The target is a HicB-like antitoxin, a member of a family that neutralizes toxins in bacteria.

Target sequence: MKTYSINVARDGKWWMVEIPEIDGLTQARRISEIEDMARSFIAVDTNTPISEVAVKIAKVKVGDLGDVAPRARKIVAERTAAEAAAAAALEDLTALARALTEAQVPVRDSAALLDVSPQRVSQLSNA

We start from a minibinder of 93 residues: SAEEEAEVKAIQQELLDLYFRDPGKVLEIIRGLIDGGEFPPHETRGLKSAHDVLKDLAEETAGKPVSPRRKRMIRNFPRFVAKARVRHAAANQ

This is the structural model for those sequences.
Amino acid sequence: MKTYSINVARDGKWWMVEIPEIDGLTQARRISEIEDMARSFIAVDTNTPISEVAVKIAKVKVGDLGDVAPRARKIVAERTAAEAAAAAALEDLTALARALTEAQVPVRDSAALLDVSPQRVSQLSNA
Amino acid sequence: SAEEEAEVKAIQQELLDLYFRDPGKVLEIIRGLIDGGEFPPHETRGLKSAHDVLKDLAEETAGKPVSPRRKRMIRNFPRFVAKARVRHAAANQ
């Protein structure tokens, strides 16, 4: 298994894909197709089984924006962390809503304590 | 091998010469390879890609100066087609 570094650039209606190690050039219509297209090109060019070829995208250039890959990675990481924090808060909310219901606290009082609707308390404690 | 590389270069040069004279005939050759169905699916995608890029380039560069990047594309895609043909022939022996 060998991993090739590839450089991607937007060019007209295509994503152009450079493979510097073999001086290769291929393309794809969609970002999601780039790795398969690059692996196919490399397998043919090097006479290697496709199963032994991997790729890693090093850069994604979009005109005057330059290489957007680091910026995209940072944004995705920040969103993933926020989603994880939101999920943890939902778990805590659910646990307390259930505990309050088990303690026979009225739904309206639990909703006021948790700052949610009474309908939301009912959903969380009956799920 | 040296024999395979010489064959690739010969096929590549023949395709390049034909492309500049009549790009439509090169596109027909690649279409024939695709329609022949003898390549694995992802190699067929590579042939379709070569076809589409060379078609777009023929339309884009008709009667116009050709940029260095476009010249590299025009050389590189016929080489891919040549390599795919030679690799496929060797695999069927």
């Amino acid at each position: 298994m060998k991993t090739y570094s590839i450089n991607v650039a937007r060019d007209g209606k295509w994503w152009m894909v450079e493979i510097p190690e073999i001086d290769g050039l291929t393309q794809a219509r969609r970002i999601s197709e780039i790795e398969d297209m690059a692996r196919s090109f490399i397998a043919v060019d090097t006479n290697t089984p496709i199963s032994e070829v991997a790729v890693k995208i090093a850069k994604v250039k979009v005109g005057d924006l330059g290489d957007v890959a680091p910026r995209a990675r940072k944004i995705v990481a920040e969103r993933t962390a926020a989603e994880a924090a939101a999920a943890a808060a939902l778990e805590d909310l659910t646990a307390l809503a259930r505990a309050l219901t088990e303690a026979q606290v009225p739904v309206r009082d639990s909703a006021a304590l948790l700052d949610v609707s009474p309908q939301r308390v009912s959903q969380l404690s009956n799920a | 091998s040296a024999e395979e590389e010489a064959e690739v270069k010969a096929i590549q040069q023949e395709l390049l010469d034909l492309y500049f004279r009549d790009p439509g005939k090169v596109l027909e050759i690649i279409r024939g390879l695709i329609d022949g169905g003898e390549f694995p699916p992802h190699e067929t995608r590579g042939l379709k890609s070569a076809h589409d890029v060379l078609k777009d380039l023929a339309e884009e560069t008709a009667g116009k100066p050709v940029s260095p990047r476009r010249k590299r594309m025009i050389r590189n895609f016929p080489r891919f087609v040549a390599k795919a043909r030679v690799r496929h022939a060797a695999a069927n022996q």

The site spans the target's strands, including W14, M16, L25 and Q27, and a helical stretch bearing F41, V44 and D45. The binder faces it with helices 3 and 4. Every structure and every effect on binding here is a computed estimate, plausible perhaps, but never measured. Each trial mutates the current lead, meaning the best design so far, and is judged against it.

Does S49N+N76H+F77N retain, exceed or fall short of the starting design's binding?

Result: It is predicted to fall far short. In the starting binder, S49 hydrogen-bonds to target Q27, N76 to the backbone of target L25, and F77 rests against target T26 and Q27. The variant cannot be placed reliably, so its contacts are unknown, and we cannot blame any one mutation.

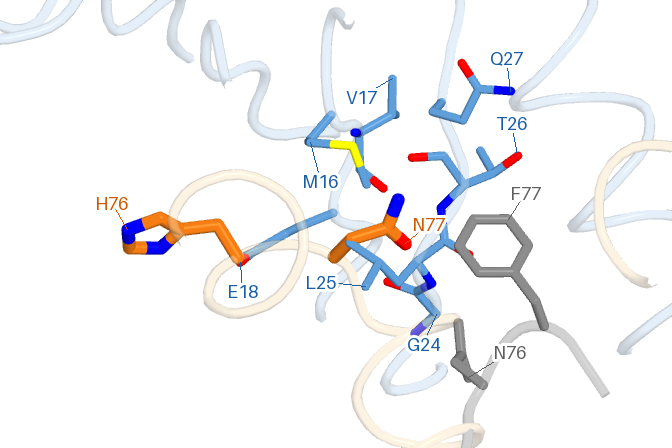
F77N and N76H overlaid on the earlier pose near target L25, T26 and Q27, with old side chains gray, new ones orange and target residues blue. Throughout, dashed lines are the polar contacts of just the one model drawn; the discussion ignores those that don't recur across predictions.

Suppose V53G is claimed to make a better binder. Do you agree?

Result: Agree, it is predicted to bind better, and it becomes the current lead. Valine on helix 3 leans on target Q27, whereas glycine only grazes Q27 and W14. Binder S49 also loses a hydrogen bond to target Q27, and binder F77 loses touch with target T26. These losses do not explain the gain; perhaps the branched valine fits awkwardly here.

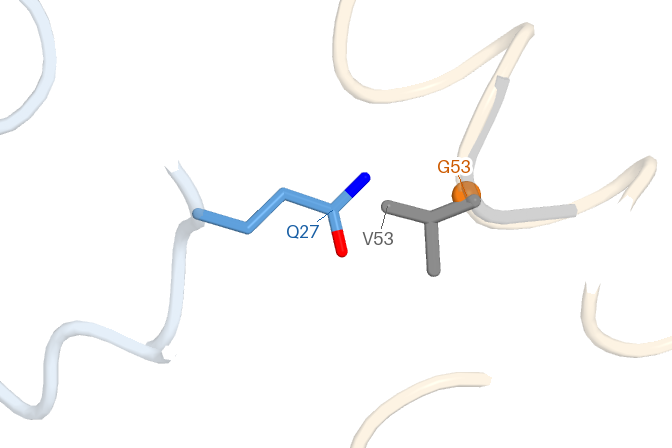
V53G beside target Q27.

Does A50E compromise recognition of the target?

Result: Yes, predicted recognition suffers. The alanine on helix 3 has no lasting target contact, and glutamate merely brushes target L25, T26, Q27 and F41. Binder S49 regains its bond to target Q27, but binder F77 parts from that residue. A likely cost is placing a charge near a partly oily surface with no opposite charge to meet it.

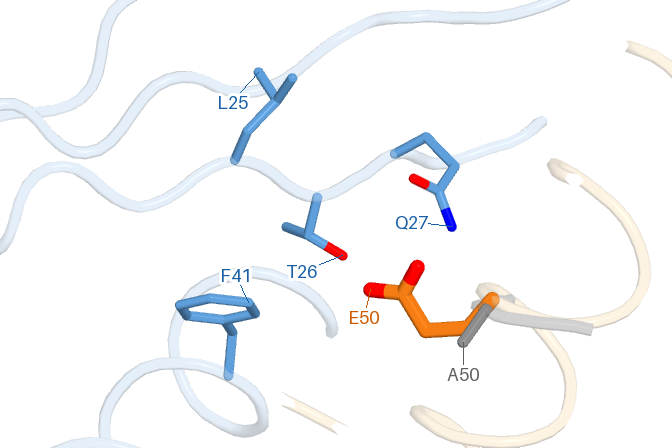
A50E near target L25, T26, Q27 and F41.

How does binding shift, if at all, with F77N alone?

Result: It shifts sharply downward in the prediction. The phenylalanine on helix 4 lies against target Q27, and with asparagine no dependable pose emerges. That is a large effect for a modest contact, so the ring may also support the binder's own shape in a way that a small polar group cannot.

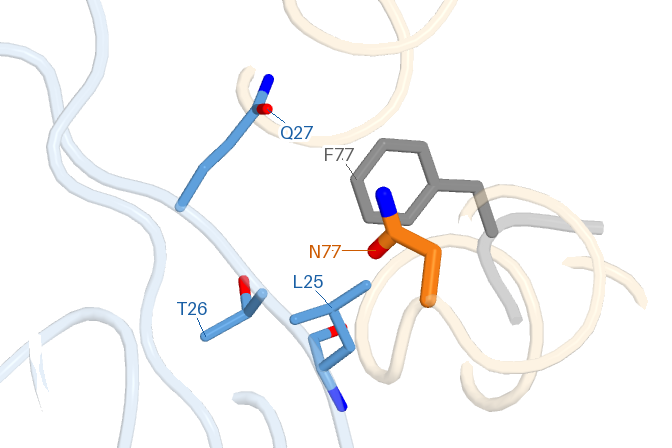
F77N overlaid on the earlier pose, with target L25, T26 and Q27.

Is F80V worth making?

Result: Probably not; binding is predicted to fall steeply. From helix 4, phenylalanine reaches both F41 and V44 on the target's helix, while valine keeps only F41. Both side chains are hydrophobic, which suggests that size and shape matter too. New contacts from binder R45 and R69 to target M37 and M16, respectively, do not compensate.

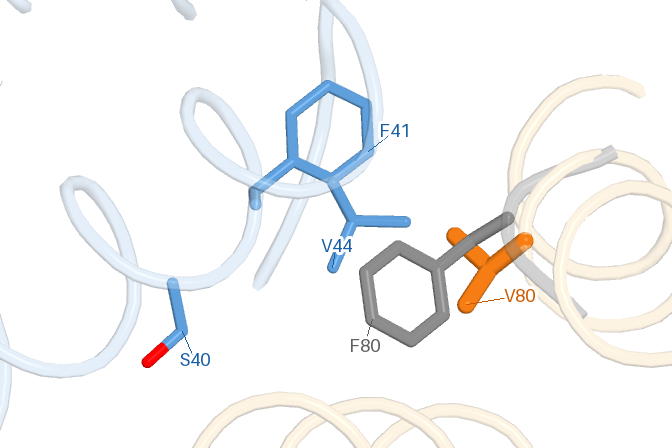
F80V facing target S40, F41 and V44.

Will S49N+N76S+F77N match, beat or trail the current lead?

Result: It trails far behind in predicted binding. In the current lead, S49 and F77 engage target Q27, while N76 bonds to the backbone of target L25 and touches target F41. The variant has no trustworthy pose. Since F77N alone causes a large predicted loss, we learn little about its two companions.

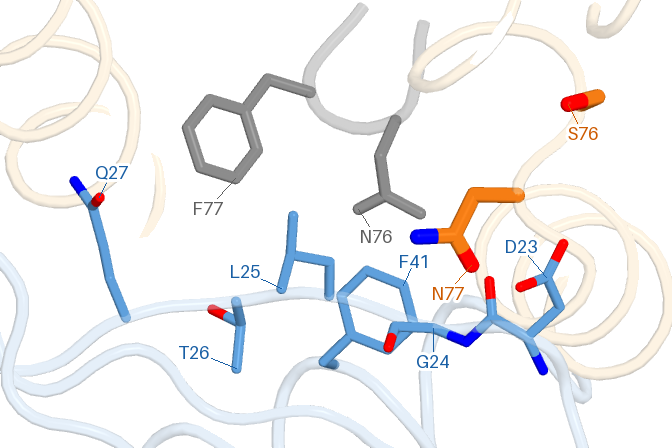
F77N and N76S overlaid on the earlier pose, near target L25, Q27 and F41.

Would you agree that D56L improves the binder?

Result: Disagree; it is predicted to bind worse. Aspartate on helix 3 forms a salt bridge with target K13 and a hydrogen bond with target W14. Leucine sits against W14 but can make neither polar interaction, and hydrophobic contact appears to be a poor exchange for them.

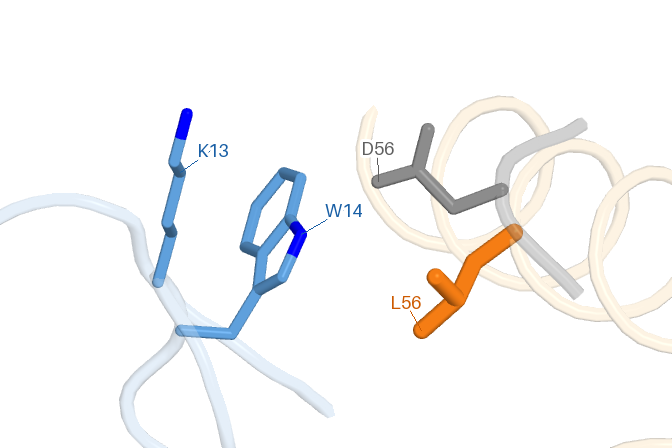
D56L beside target K13 and W14.

Is recognition of the target impaired by R69E?

Result: No, predicted recognition improves, and R69E joins V53G in the current lead. On helix 4, a salt bridge to target D11 gives way to two neighboring negative charges, which cannot itself explain a gain. Elsewhere, however, binder R79 acquires hydrogen bonds to the backbone of target I22 and D23, plus a salt bridge to target D45. These may outweigh the local repulsion.

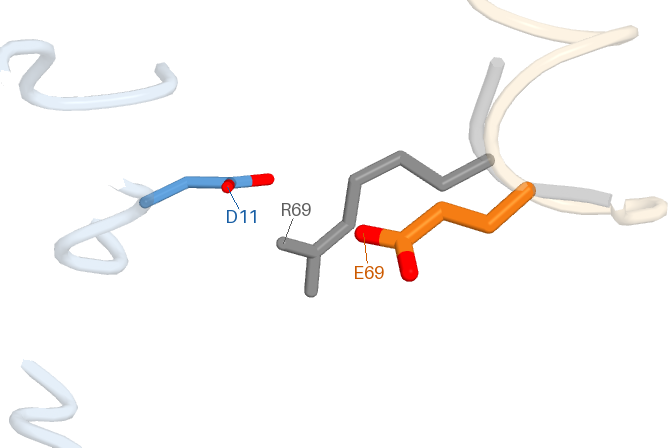
R69E next to target D11.

Which way, if any, does binding move with E43V+R45A+G53F?

Result: It moves upward in the prediction, and all three mutations enter the current lead. On helix 3, V43 keeps the glutamate's contact with target V44, and A45, like the arginine, only skims target M37. The clearest change is F53, which settles against target W14, M16 and Q27 where glycine offers almost nothing. Binder S49 also bonds to target Q27 through its side chain, and binder D56 adds a salt bridge to target R29, though binder F77 leaves Q27. A flat ring may suit this surface as valine does not, but no mutation is isolated here.

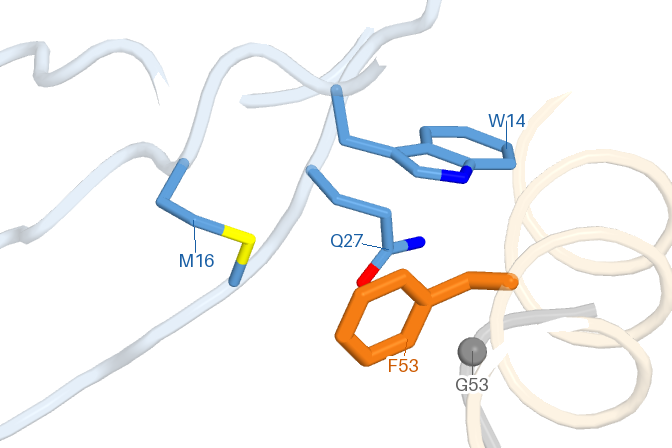
G53F among target W14, M16 and Q27.

Would F53G+D56Y+K83H be worthwhile?

Result: Probably not; weaker binding is expected. Glycine gives up the ring's contacts and scarcely reaches target Q27. Tyrosine finds no stable partner in place of the aspartate's links to target K13, R29 and W14. On helix 4, histidine touches target V44 and hydrogen-bonds to target D45, but lacks the lysine's salt bridge. Any of these losses could contribute.

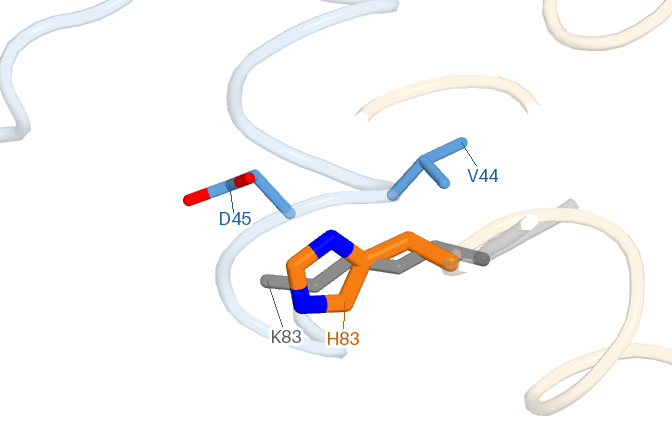
K83H alongside target V44 and D45.

Does E69D keep, surpass or fall below the binding of the current lead?

Result: It keeps about the same predicted binding, so E69 stays. Both acids put a negative charge near target D11, and shortening the side chain by one carbon seems to matter little.

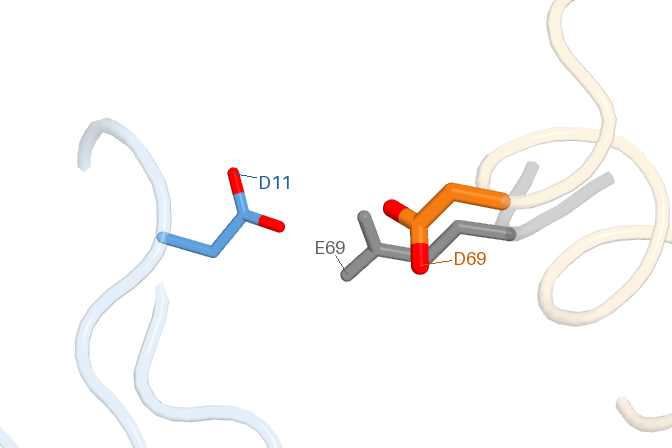
E69D next to target D11.

Take the claim that S49A+N76F+F80L binds better. Agree or disagree?

Result: Disagree; modelled binding is far worse. Alanine holds target Q27 only through its backbone. Phenylalanine at 76 touches target D23 and L25 but loses the asparagine's bond to the L25 backbone. Leucine keeps target V44 and misses F41. Binder R79 also loses its bonds to the target's backbone. We cannot apportion blame, although leucine, like valine before it, covers only half of the pair that F80 spans.

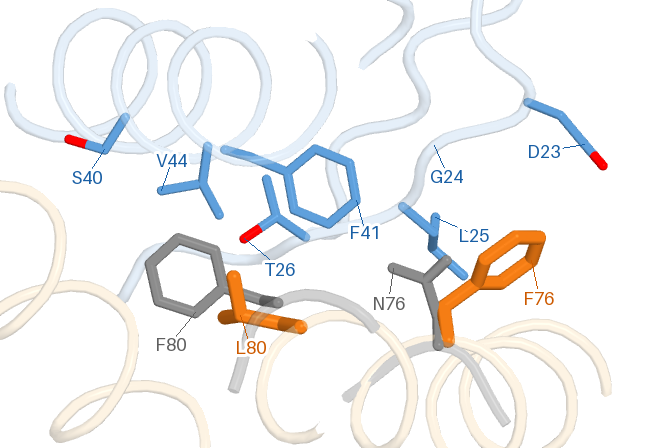
N76F and F80L near target D23, L25, F41 and V44.

Does D52E weaken recognition of the target?

Result: No, predicted recognition is essentially unaffected, and D52 stays. Both acids lie against target W14 from helix 3, and the longer glutamate adds a salt bridge to target R29. That arginine already pairs with binder D56 in the current lead, so a second partner may add little.

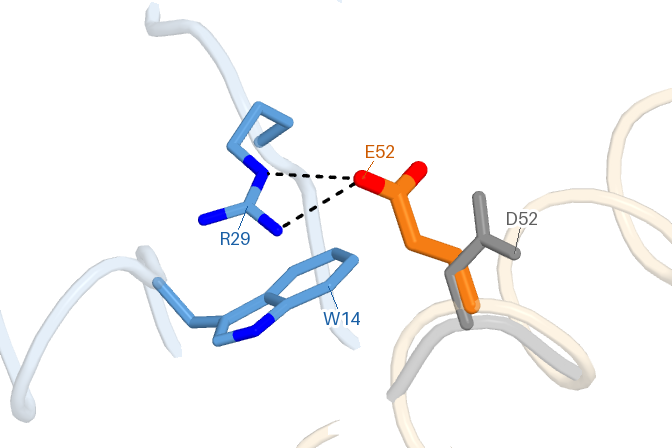
D52E with target W14 and R29.

What shift in binding, if any, comes with H42L?

Result: Hardly any is predicted, so H42 remains. Histidine on helix 3 nestles against target S40 and I50, while leucine meets target D36, R39 and I50. The backbone hydrogen bond to target S40 survives, which may be why the swap is tolerated.

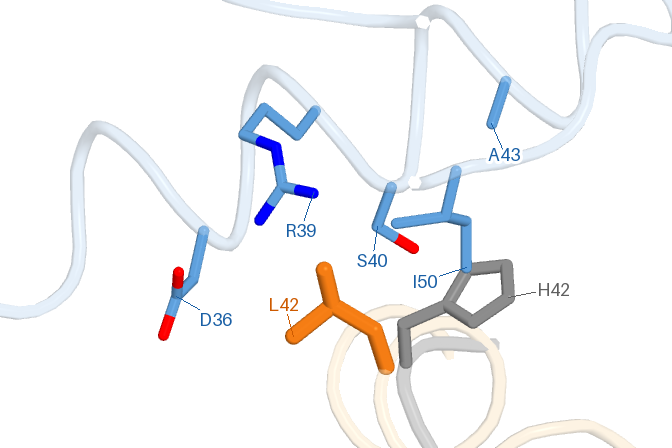
H42L among target D36, R39, S40 and I50.

And R72N, is that worth it?

Result: Not for binding; no real change is expected, and R72 is kept. Arginine on helix 4 forms a salt bridge with target E18, whereas asparagine makes only glancing contact with target L25. The bridge seems dispensable, as charge pairs exposed to water often are.

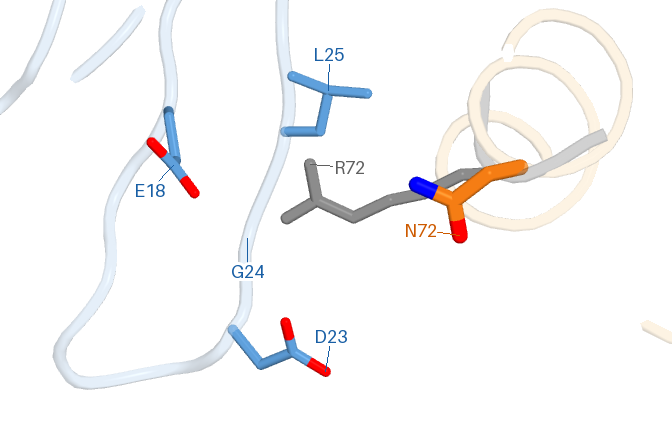
R72N near target E18, D23 and L25.

Does M73Q equal, exceed or fall short of the current lead?

Result: It roughly equals it in predicted binding, and M73 stays. Methionine on helix 4 contacts target M16 and L25. Glutamine keeps M16 and trades L25 for a hydrogen bond to target D11, apparently an even exchange.

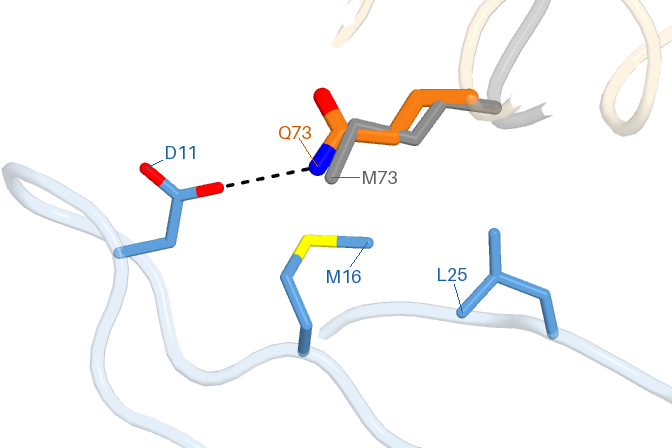
M73Q with target D11, M16 and L25.

The best design overall comes from the ninth trial. It carries E43V+R45A+V53F+R69E relative to the start and is predicted to bind far better, with a confidently modelled interface.

Final sequence: SAEEEAEVKAIQQELLDLYFRDPGKVLEIIRGLIDGGEFPPHVTAGLKSAHDFLKDLAEETAGKPVSPERKRMIRNFPRFVAKARVRHAAANQ

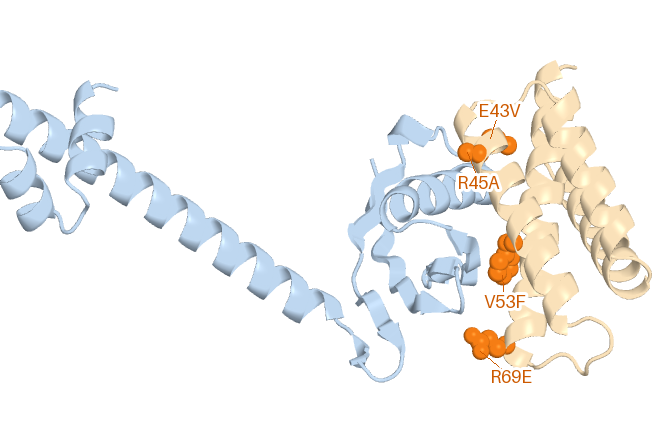
The whole final complex, with the target pale blue, the binder pale orange and side chains that differ from the start as orange spheres.

So what does this target want from a binder? On helix 4, the predictions favor phenylalanine at 80, spanning target F41 and V44, and at 77, where its role may be partly structural. On helix 3, they favor aspartate at 56, facing target K13, W14 and R29. With evidence only from combined mutations, they also favor an aromatic ring at 53, hydrogen-bonding S49 and N76 along the target's strand, and lysine at 83 opposite target D45. Either acid serves at 69, with glutamate preferred to arginine, possibly because binder R79 then engages the target. Binder positions 42, 52, 72 and 73 each tolerate the one alternative tried. The predictions argue against shrinking F80, making F77 small and polar, replacing D56 with a hydrophobic residue, or putting glutamate at 50.